Q: The target is a bacterial addiction module toxin of the HicA family: MSSKIPAFKYREIVKRLRKLGFVLYRQGKGSHEIWRHPDGRWTTVPNHGSKTISQRTMKSILDDIGMNGDDFRNI

The starting minibinder is: MSLEDLNDDYQYVIEGMAGSPPVMAAVRQGASADELKRRGFVPARYRKAFDKLAKESDVLALMLEWVRRNQ

Structure prediction before any mutation:
């Protein structure tokens, strides 16, 4: 049973990434940022301001960090 | 292949991997590209790009060079 993918904006995503211990590492190409964790995990997050991140991108970020949507939402 | 020739996905892979201290510690200790994958250091989104880089180039040397240039 798959969990629902949250409809989040950039700020909501990075707030949760910070709570999980990720830190912004580098501004990548375009609006994409590289976020890394001390355990070696990393992901990229587009900064589109107040625009909701696509479900495809949100799922990709969740897969990168090894977390389901319900757990990520409850952070 | 040189760092200058990387497409966007390859560039993200190199920057993300080389920018992570636990990843580079493993590389300096002799970890193979396969070991980096087994340890979860390659995000799912970038697995294919990492594999292709490892086939077509010395991906670990590219990561080490990236660190050297960005010190």
């Amino acid at each position: 049973m798959s969990s629902k993918i949250p409809a989040f904006k950039y700020r909501e995503i990075v707030k949760r990434l910070r709570k999980l211990g990720f830190v912004l590492y580098r501004q990548g190409k375009g609006s994409h940022e590289i976020w890394r964790h001390p355990d070696g995990r990393w992901t990229t997050v587009p900064n589109h301001g107040s625009k909701t991140i696509s479900q495809r991108t949100m799922k990709s970020i969740l897969d990168d960090i090894g977390m389901n949507g319900d757990d990520f939402r409850n952070i | 292949m040189s760092l200058e020739d990387l497409n966007d996905d390859y560039q993200y892979v190199i920057e993300g991997m080389a920018g992570s201290p636990p990843v580079m510690a493993a590389v300096r200790q002799g970890a193979s590209a396969d070991e980096l994958k087994r340890r979860g250091f390659v995000p799912a989104r970038y697995r294919k790009a990492f594999d292709k880089l490892a086939k077509e180039s010395d991906v670990l040397a590219l990561m080490l060079e990236w660190v050297r240039r960005n010190q």

Every structure and effect here is predicted, and none comes from measurement.

The binder's Pro22 rests against the target's Asp39 and Gly40. What does P22K do?

A: It is predicted to impair binding severely. Lysine keeps the contact with Asp39 but loses Gly40. Elsewhere, binder Tyr12 gains target Ile34, while the backbone of binder Arg45 loses its hydrogen bond to target Asp64. The cost may lie in these small rearrangements.

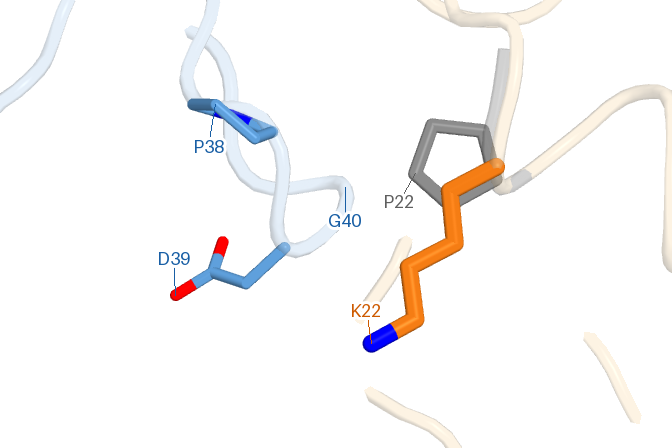
P22K beside target Asp39 and Gly40, with the old side chain gray, the new one orange and target residues blue. Dashes in these pictures mark polar contacts in a single prediction; a bond that most other predictions lack is treated as absent in the text.

Q: And P22R, replacing the same proline?

A: Predicted binding is impaired, though less. Arginine keeps both neighbors and hydrogen bonds to the backbone of target Asp39. Holding on to Gly40 may soften the loss.

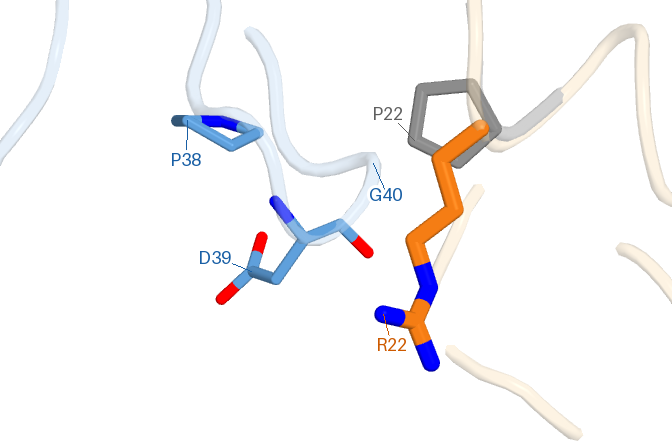
P22R beside target Asp39 and Gly40.

Q: Binder Phe41, in a loop, lies against target Gly40 and makes a backbone hydrogen bond to target Trp42. What about F41R?

A: The mutation is predicted to impair binding greatly, and the complex cannot be modelled reliably. The phenyl ring may help position the loop for that hydrogen bond.

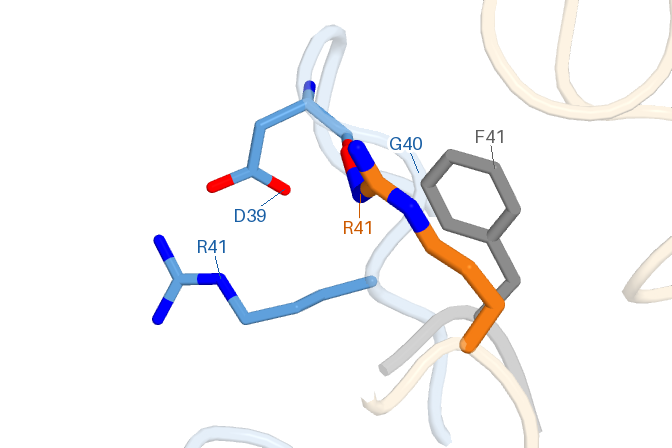
F41R near target Asp39, Gly40 and Arg41.

Q: Another variant combines D8R, V13L, F41L and R45V. Besides Phe41's contacts, Asp8 forms a salt bridge with target Lys29, Val13 grazes target Trp42, and Arg45 bonds to target Thr43, Thr44 and Asp64. How does it fare?

A: Binding is predicted to be badly impaired, with no dependable placement of the binder. Losing Arg45's polar network and putting a positive charge near Lys29 are plausible causes, but neither is isolated.

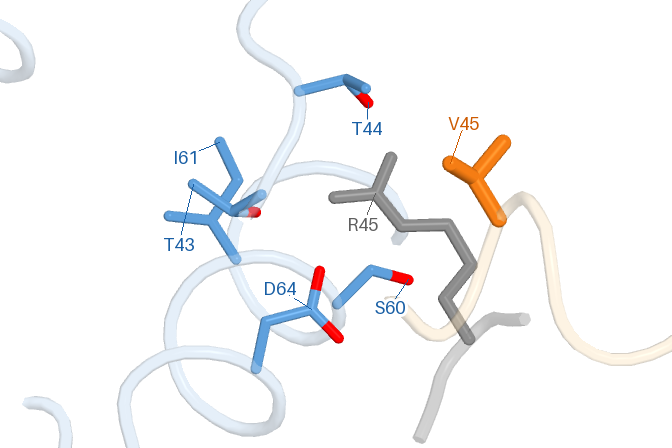
R45V among target Thr43, Thr44, Ser60 and Asp64.

Q: Tyr12, in the binder's first helix, touches target Gly28 and His32 and hydrogen bonds to the backbone of Lys29. What follows from Y12L?

A: It is predicted to improve binding, and this variant becomes the current lead. Leucine gives up the hydrogen bond and settles against target Ile34 and Thr44. A smaller, aliphatic side chain may fit these strands more comfortably.

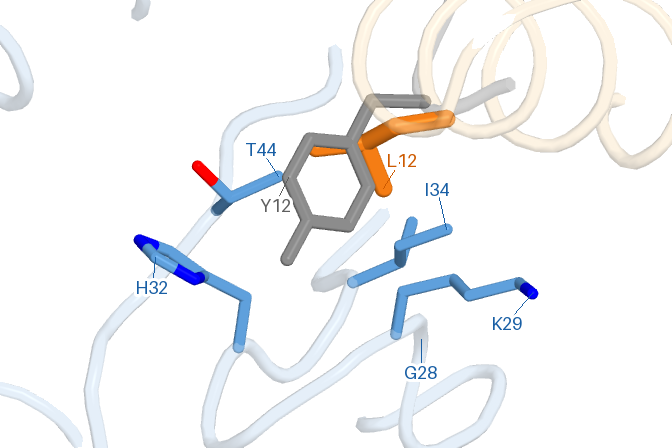
Y12L amid target Gly28, Lys29, His32, Ile34 and Thr44.

Q: Binder Tyr46 leans on target Trp42 and Thr44, hydrogen bonding to the latter. What if the current lead takes Y46H?

A: That is predicted to impair binding. Histidine retains Trp42 but loses Thr44, probably because it lacks tyrosine's reach.

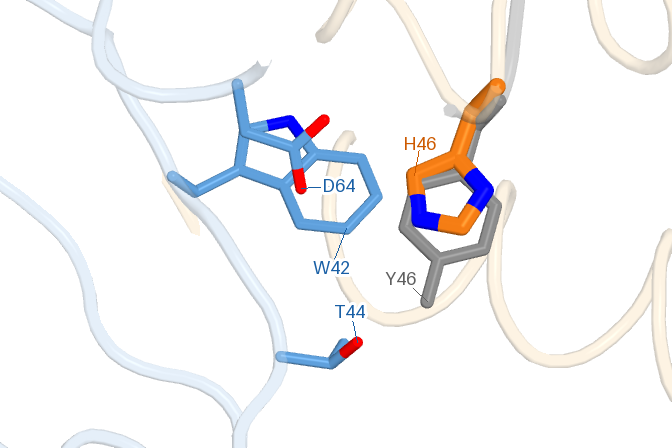
Y46H with target Trp42, Thr44 and Asp64.

Q: And Y46K at the same tyrosine?

A: Lysine is predicted to impair binding sharply. It too touches only Trp42, although binder Glu15 picks up target Tyr25. Together, the two mutations suggest that both an aromatic ring and the bond to Thr44 matter.

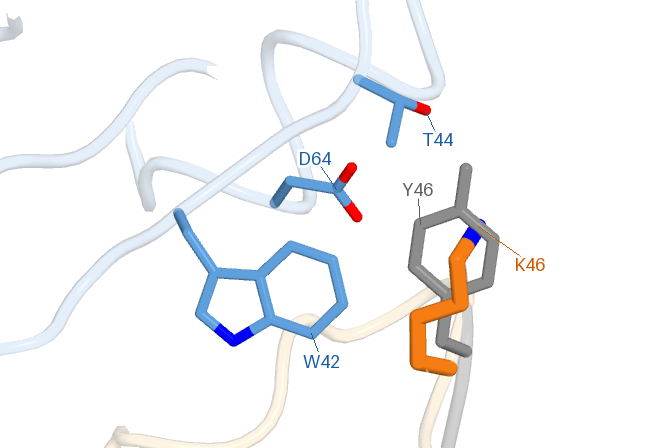
Y46K with target Trp42, Thr44 and Asp64.

Q: What about Y10L, L12Y, G16A and A44K together? Tyr10 has no lasting partner, Leu12 meets target Ile34 and Thr44, Gly16 skims target Ile34 and Trp42, and Ala44 touches target Asp63 while its backbone bonds to Asp64.

A: The set is predicted to impair binding. Tyr12 meets target His32 and Ala16 presses on Ile34 and Trp42, but Leu10 and Lys44 hold nothing steadily. Binder Arg45 also loses its backbone bond to Asp64. Restoring tyrosine may contribute, given Y12L, but the blame cannot be divided.

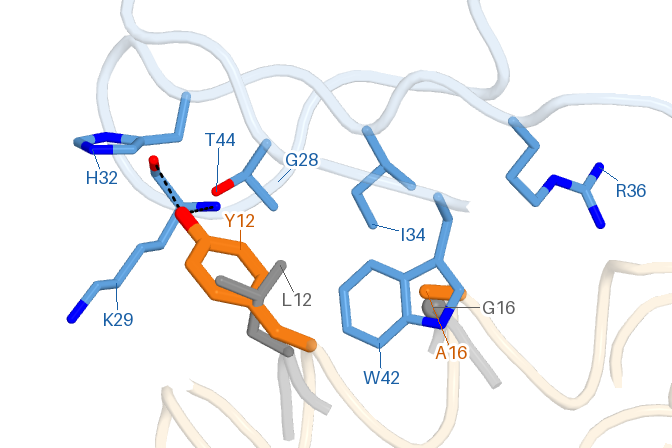
L12Y and G16A near target His32, Ile34, Trp42 and Thr44.

Q: Binder Gly16 only brushes target Ile34 and Trp42. What does G16W do?

A: Predicted binding is heavily impaired, and no convincing complex emerges. The helix probably passes too close to the target to admit an indole ring.

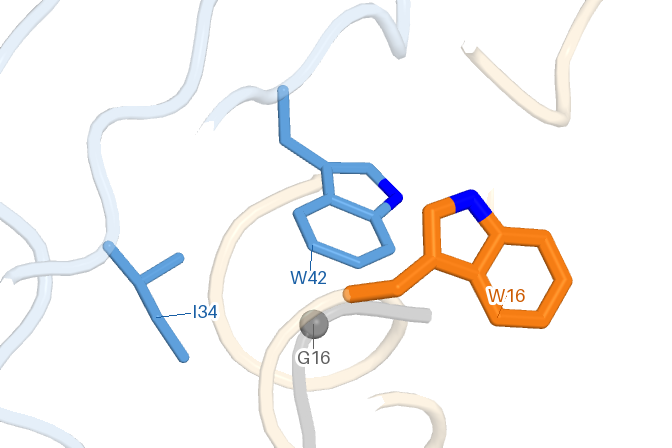
G16W laid onto the current lead's pose, beside target Ile34 and Trp42.

Q: Binder Glu15 lies against target Ile34 and Arg26, forming a salt bridge with the arginine. How does E15I fare?

A: It is predicted to impair binding strongly. Isoleucine keeps Ile34 but loses Arg26. Binder Leu12 also leaves target Ile34 and Thr44, and binder Ala44 leaves target Asp63. A long acidic side chain seems better suited to this basic neighborhood.

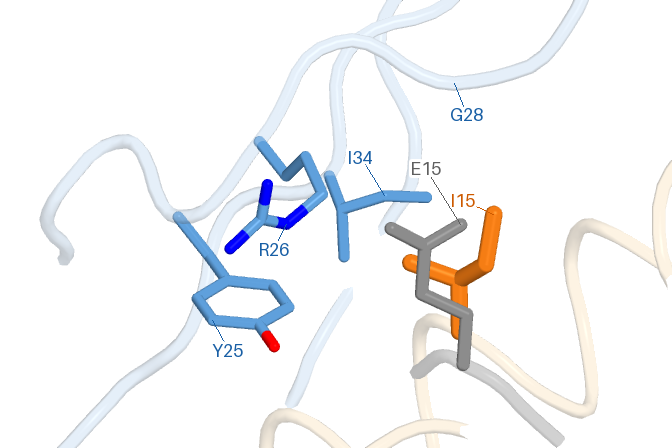
E15I near target Arg26 and Ile34.

Q: Consider Y10Q, P22K, V23I and D34A. Binder Tyr10 and Asp34 have no stable target contact, Pro22 now rests on target Gly40, and Val23 just reaches it. What happens?

A: Together they are predicted to improve binding, so all four join Y12L in the current lead. Lys22 touches target Asp39 and Gly40, and Ile23 grazes Gly40 and Trp42. Binder Val13 gains target Trp42 and binder Asn70 hydrogen bonds to target Arg26, while Leu12 parts from target Ile34 and Thr44, and Glu15 from Arg26. No single mutation can take the credit. P22K alone is costly in the starting design, so its effect appears to depend on its surroundings.

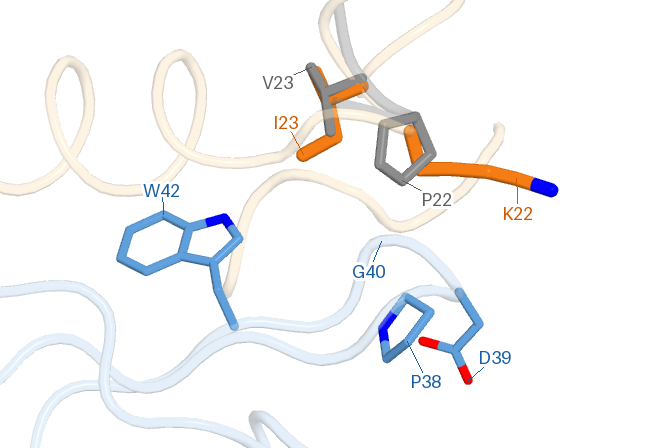
P22K and V23I beside target Asp39, Gly40 and Trp42.

Q: What of Q11R, L12R, G16A and A34E? Gln11 brushes target Lys29, Leu12 now sits on target Gly28 and Lys29, Gly16 skims target Ile34 and Trp42, and binder Ala34 has no regular partner.

A: This variant is predicted to impair binding drastically, leaving the binder's position uncertain. New arginines near Lys29 could be repelled, and alanine could crowd position 16, but the effects are entangled.

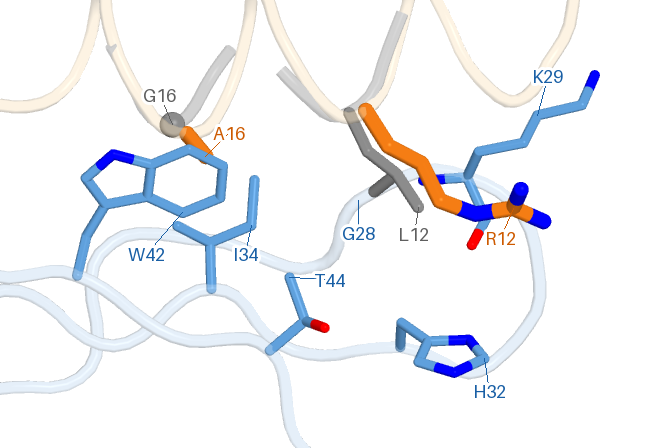
L12R and G16A laid onto the current lead's pose, near target Lys29, Ile34 and Trp42.

Q: Binder Ser2 sits in a loop without consistent target contact. Does S2N matter?

A: Predicted binding is essentially unchanged, and serine stays. Asparagine finds no partner either, which probably explains it.

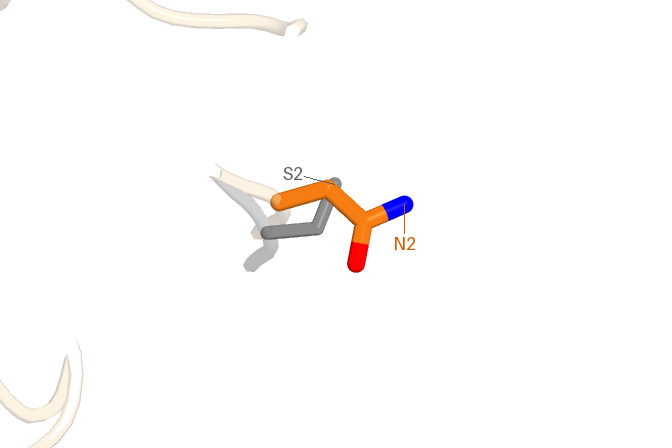
S2N, with no target residue near enough to draw.

Q: And R38A, where the arginine in the binder's third helix has no steady hold on the target?

A: It leaves predicted binding about the same and is not kept. Alanine also stays out of contact, so this side chain seems to contribute little.

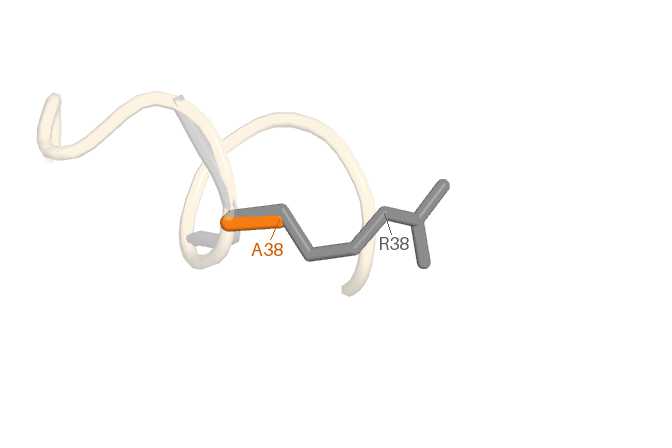
R38A, with no target residue in drawing range.

Q: With Leu12 against target Gly28 and Lys29, what does L12Y do by itself?

A: The reversal is predicted to impair binding. Tyrosine touches target Lys29, His32 and Thr44, hydrogen bonding to His32 and the Lys29 backbone. Those richer contacts do not explain the result, but it agrees with the earlier preference for leucine.

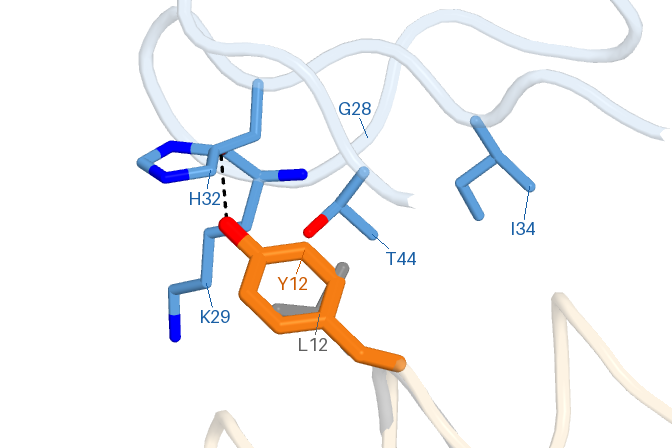
L12Y amid target Lys29, His32 and Thr44.

Q: How about D8Q, Q11D, K22T and P43W? Asp8 and, faintly, Gln11 touch target Lys29, Lys22 meets target Asp39 and Gly40, and Pro43 nestles against target Trp42 and Asp64.

A: Binding is predicted to be severely impaired, and no trustworthy arrangement is found. Swapping a compact loop proline for tryptophan might disrupt the fit, though the other mutations may share responsibility.

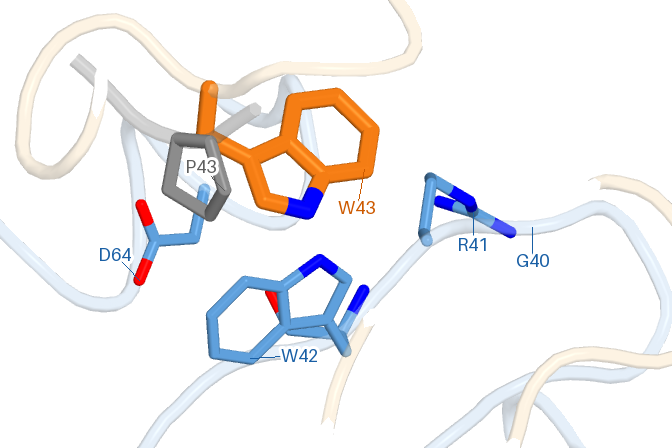
P43W beside target Trp42 and Asp64.

Q: Take E15I, G16M, S20L and I23N. Glu15 rests on target Ile34, while the others make glancing contacts: Gly16 with target Ile34 and Trp42, Ser20 with Gly40, and Ile23 with Gly40 and Trp42. What is the result?

A: The combination is predicted to impair binding greatly, with no reliable bound structure. That fits the earlier results for E15I and for bulk at position 16, without singling out either.

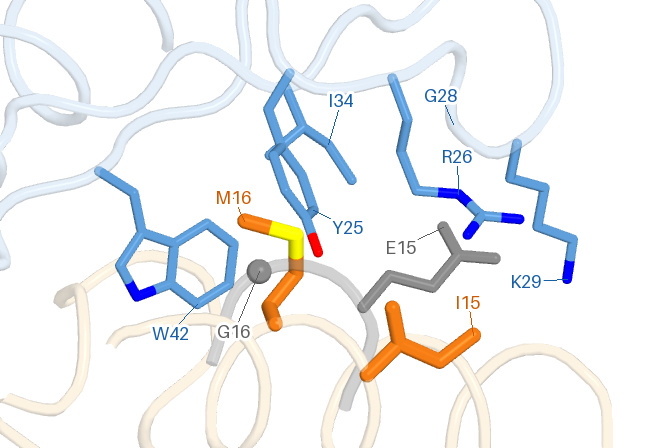
E15I and G16M near target Arg26, Ile34 and Trp42.

Q: Binder Ala44 has no persistent contact in the current lead. What does A44K do alone?

A: Little change in binding is predicted, so alanine remains. Lysine forms a salt bridge with target Asp63 but approaches target Lys59, and the attraction and repulsion may cancel.

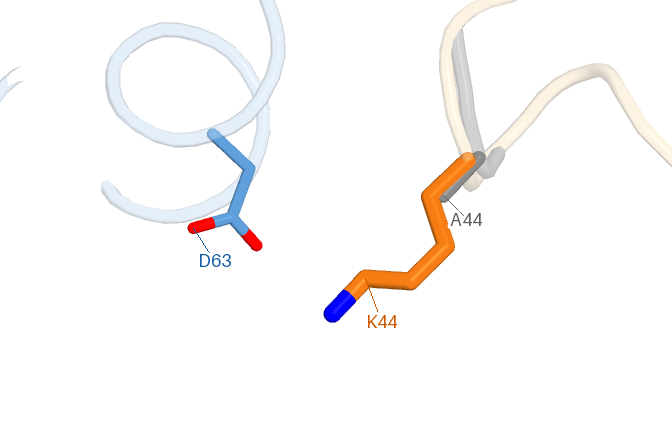
A44K beside target Asp63.

Q: And G16I, where the binder's glycine lightly touches target Ile34 and Trp42?

A: Isoleucine is predicted to impair binding. It contacts target Tyr25, Arg26, Ile34 and Trp42, but the binder shifts. Its Glu15 trades Ile34 for a salt bridge with Arg26, its Pro21 loses target Arg36, and its Pro43 loses target Asp64. The added bulk apparently displaces the binder, outweighing the new contacts.

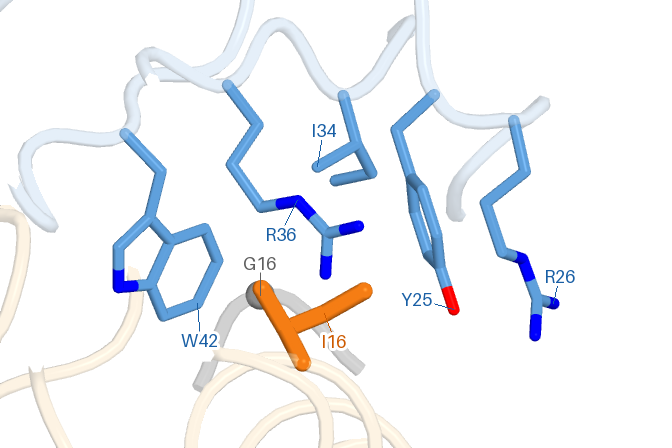
G16I among target Tyr25, Arg26, Ile34 and Trp42.

Q: Which design is best overall?

A: The one carrying Y10Q, Y12L, P22K, V23I and D34A, which together are predicted to improve binding greatly over the start, with a confidently modelled interface: MSLEDLNDDQQLVIEGMAGSPKIMAAVRQGASAAELKRRGFVPARYRKAFDKLAKESDVLALMLEWVRRNQ

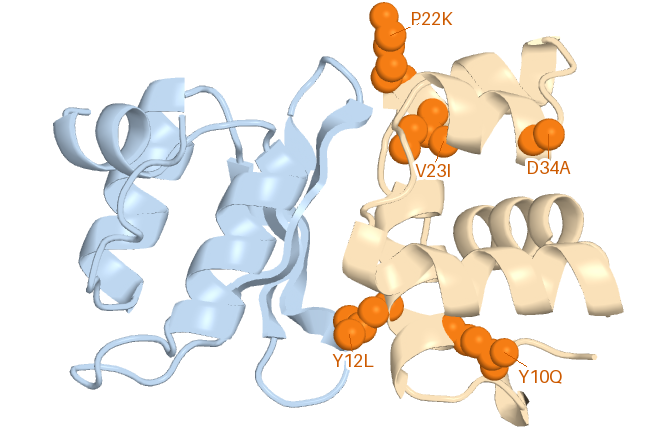
The final complex, with the target pale blue, the binder pale orange and side chains that differ from the start as orange spheres.

Q: What does this target want from a binder?

A: The predictions favor nonpolar packing around target Trp42, supplied by binder Val13, Met17, Pro43 and Tyr46, with Phe41 adding a backbone hydrogen bond. Tyrosine at 46 offers both a ring and a bond to target Thr44. Arg45 links target Thr43, Thr44 and Asp64, though it is never mutated alone. Along the binder's first helix, they favor leucine at 12, glutamate at 15 and glycine at 16. Toward the edges, binder Gly19 and Pro21 meet target Arg36, Lys22 meets target Asp39 and Gly40, and Trp66 and Asn70 meet target Arg26.

They disfavor bulk at binder position 16, tyrosine at 12, isoleucine at 15, arginine at 41, and histidine or lysine at 46. Lysine at 22 is favored only as part of a combination, and the single mutations at 2, 38 and 44 make little difference. Extra contacts alone are a poor guide to predicted binding, especially when they move the binder off its existing ones.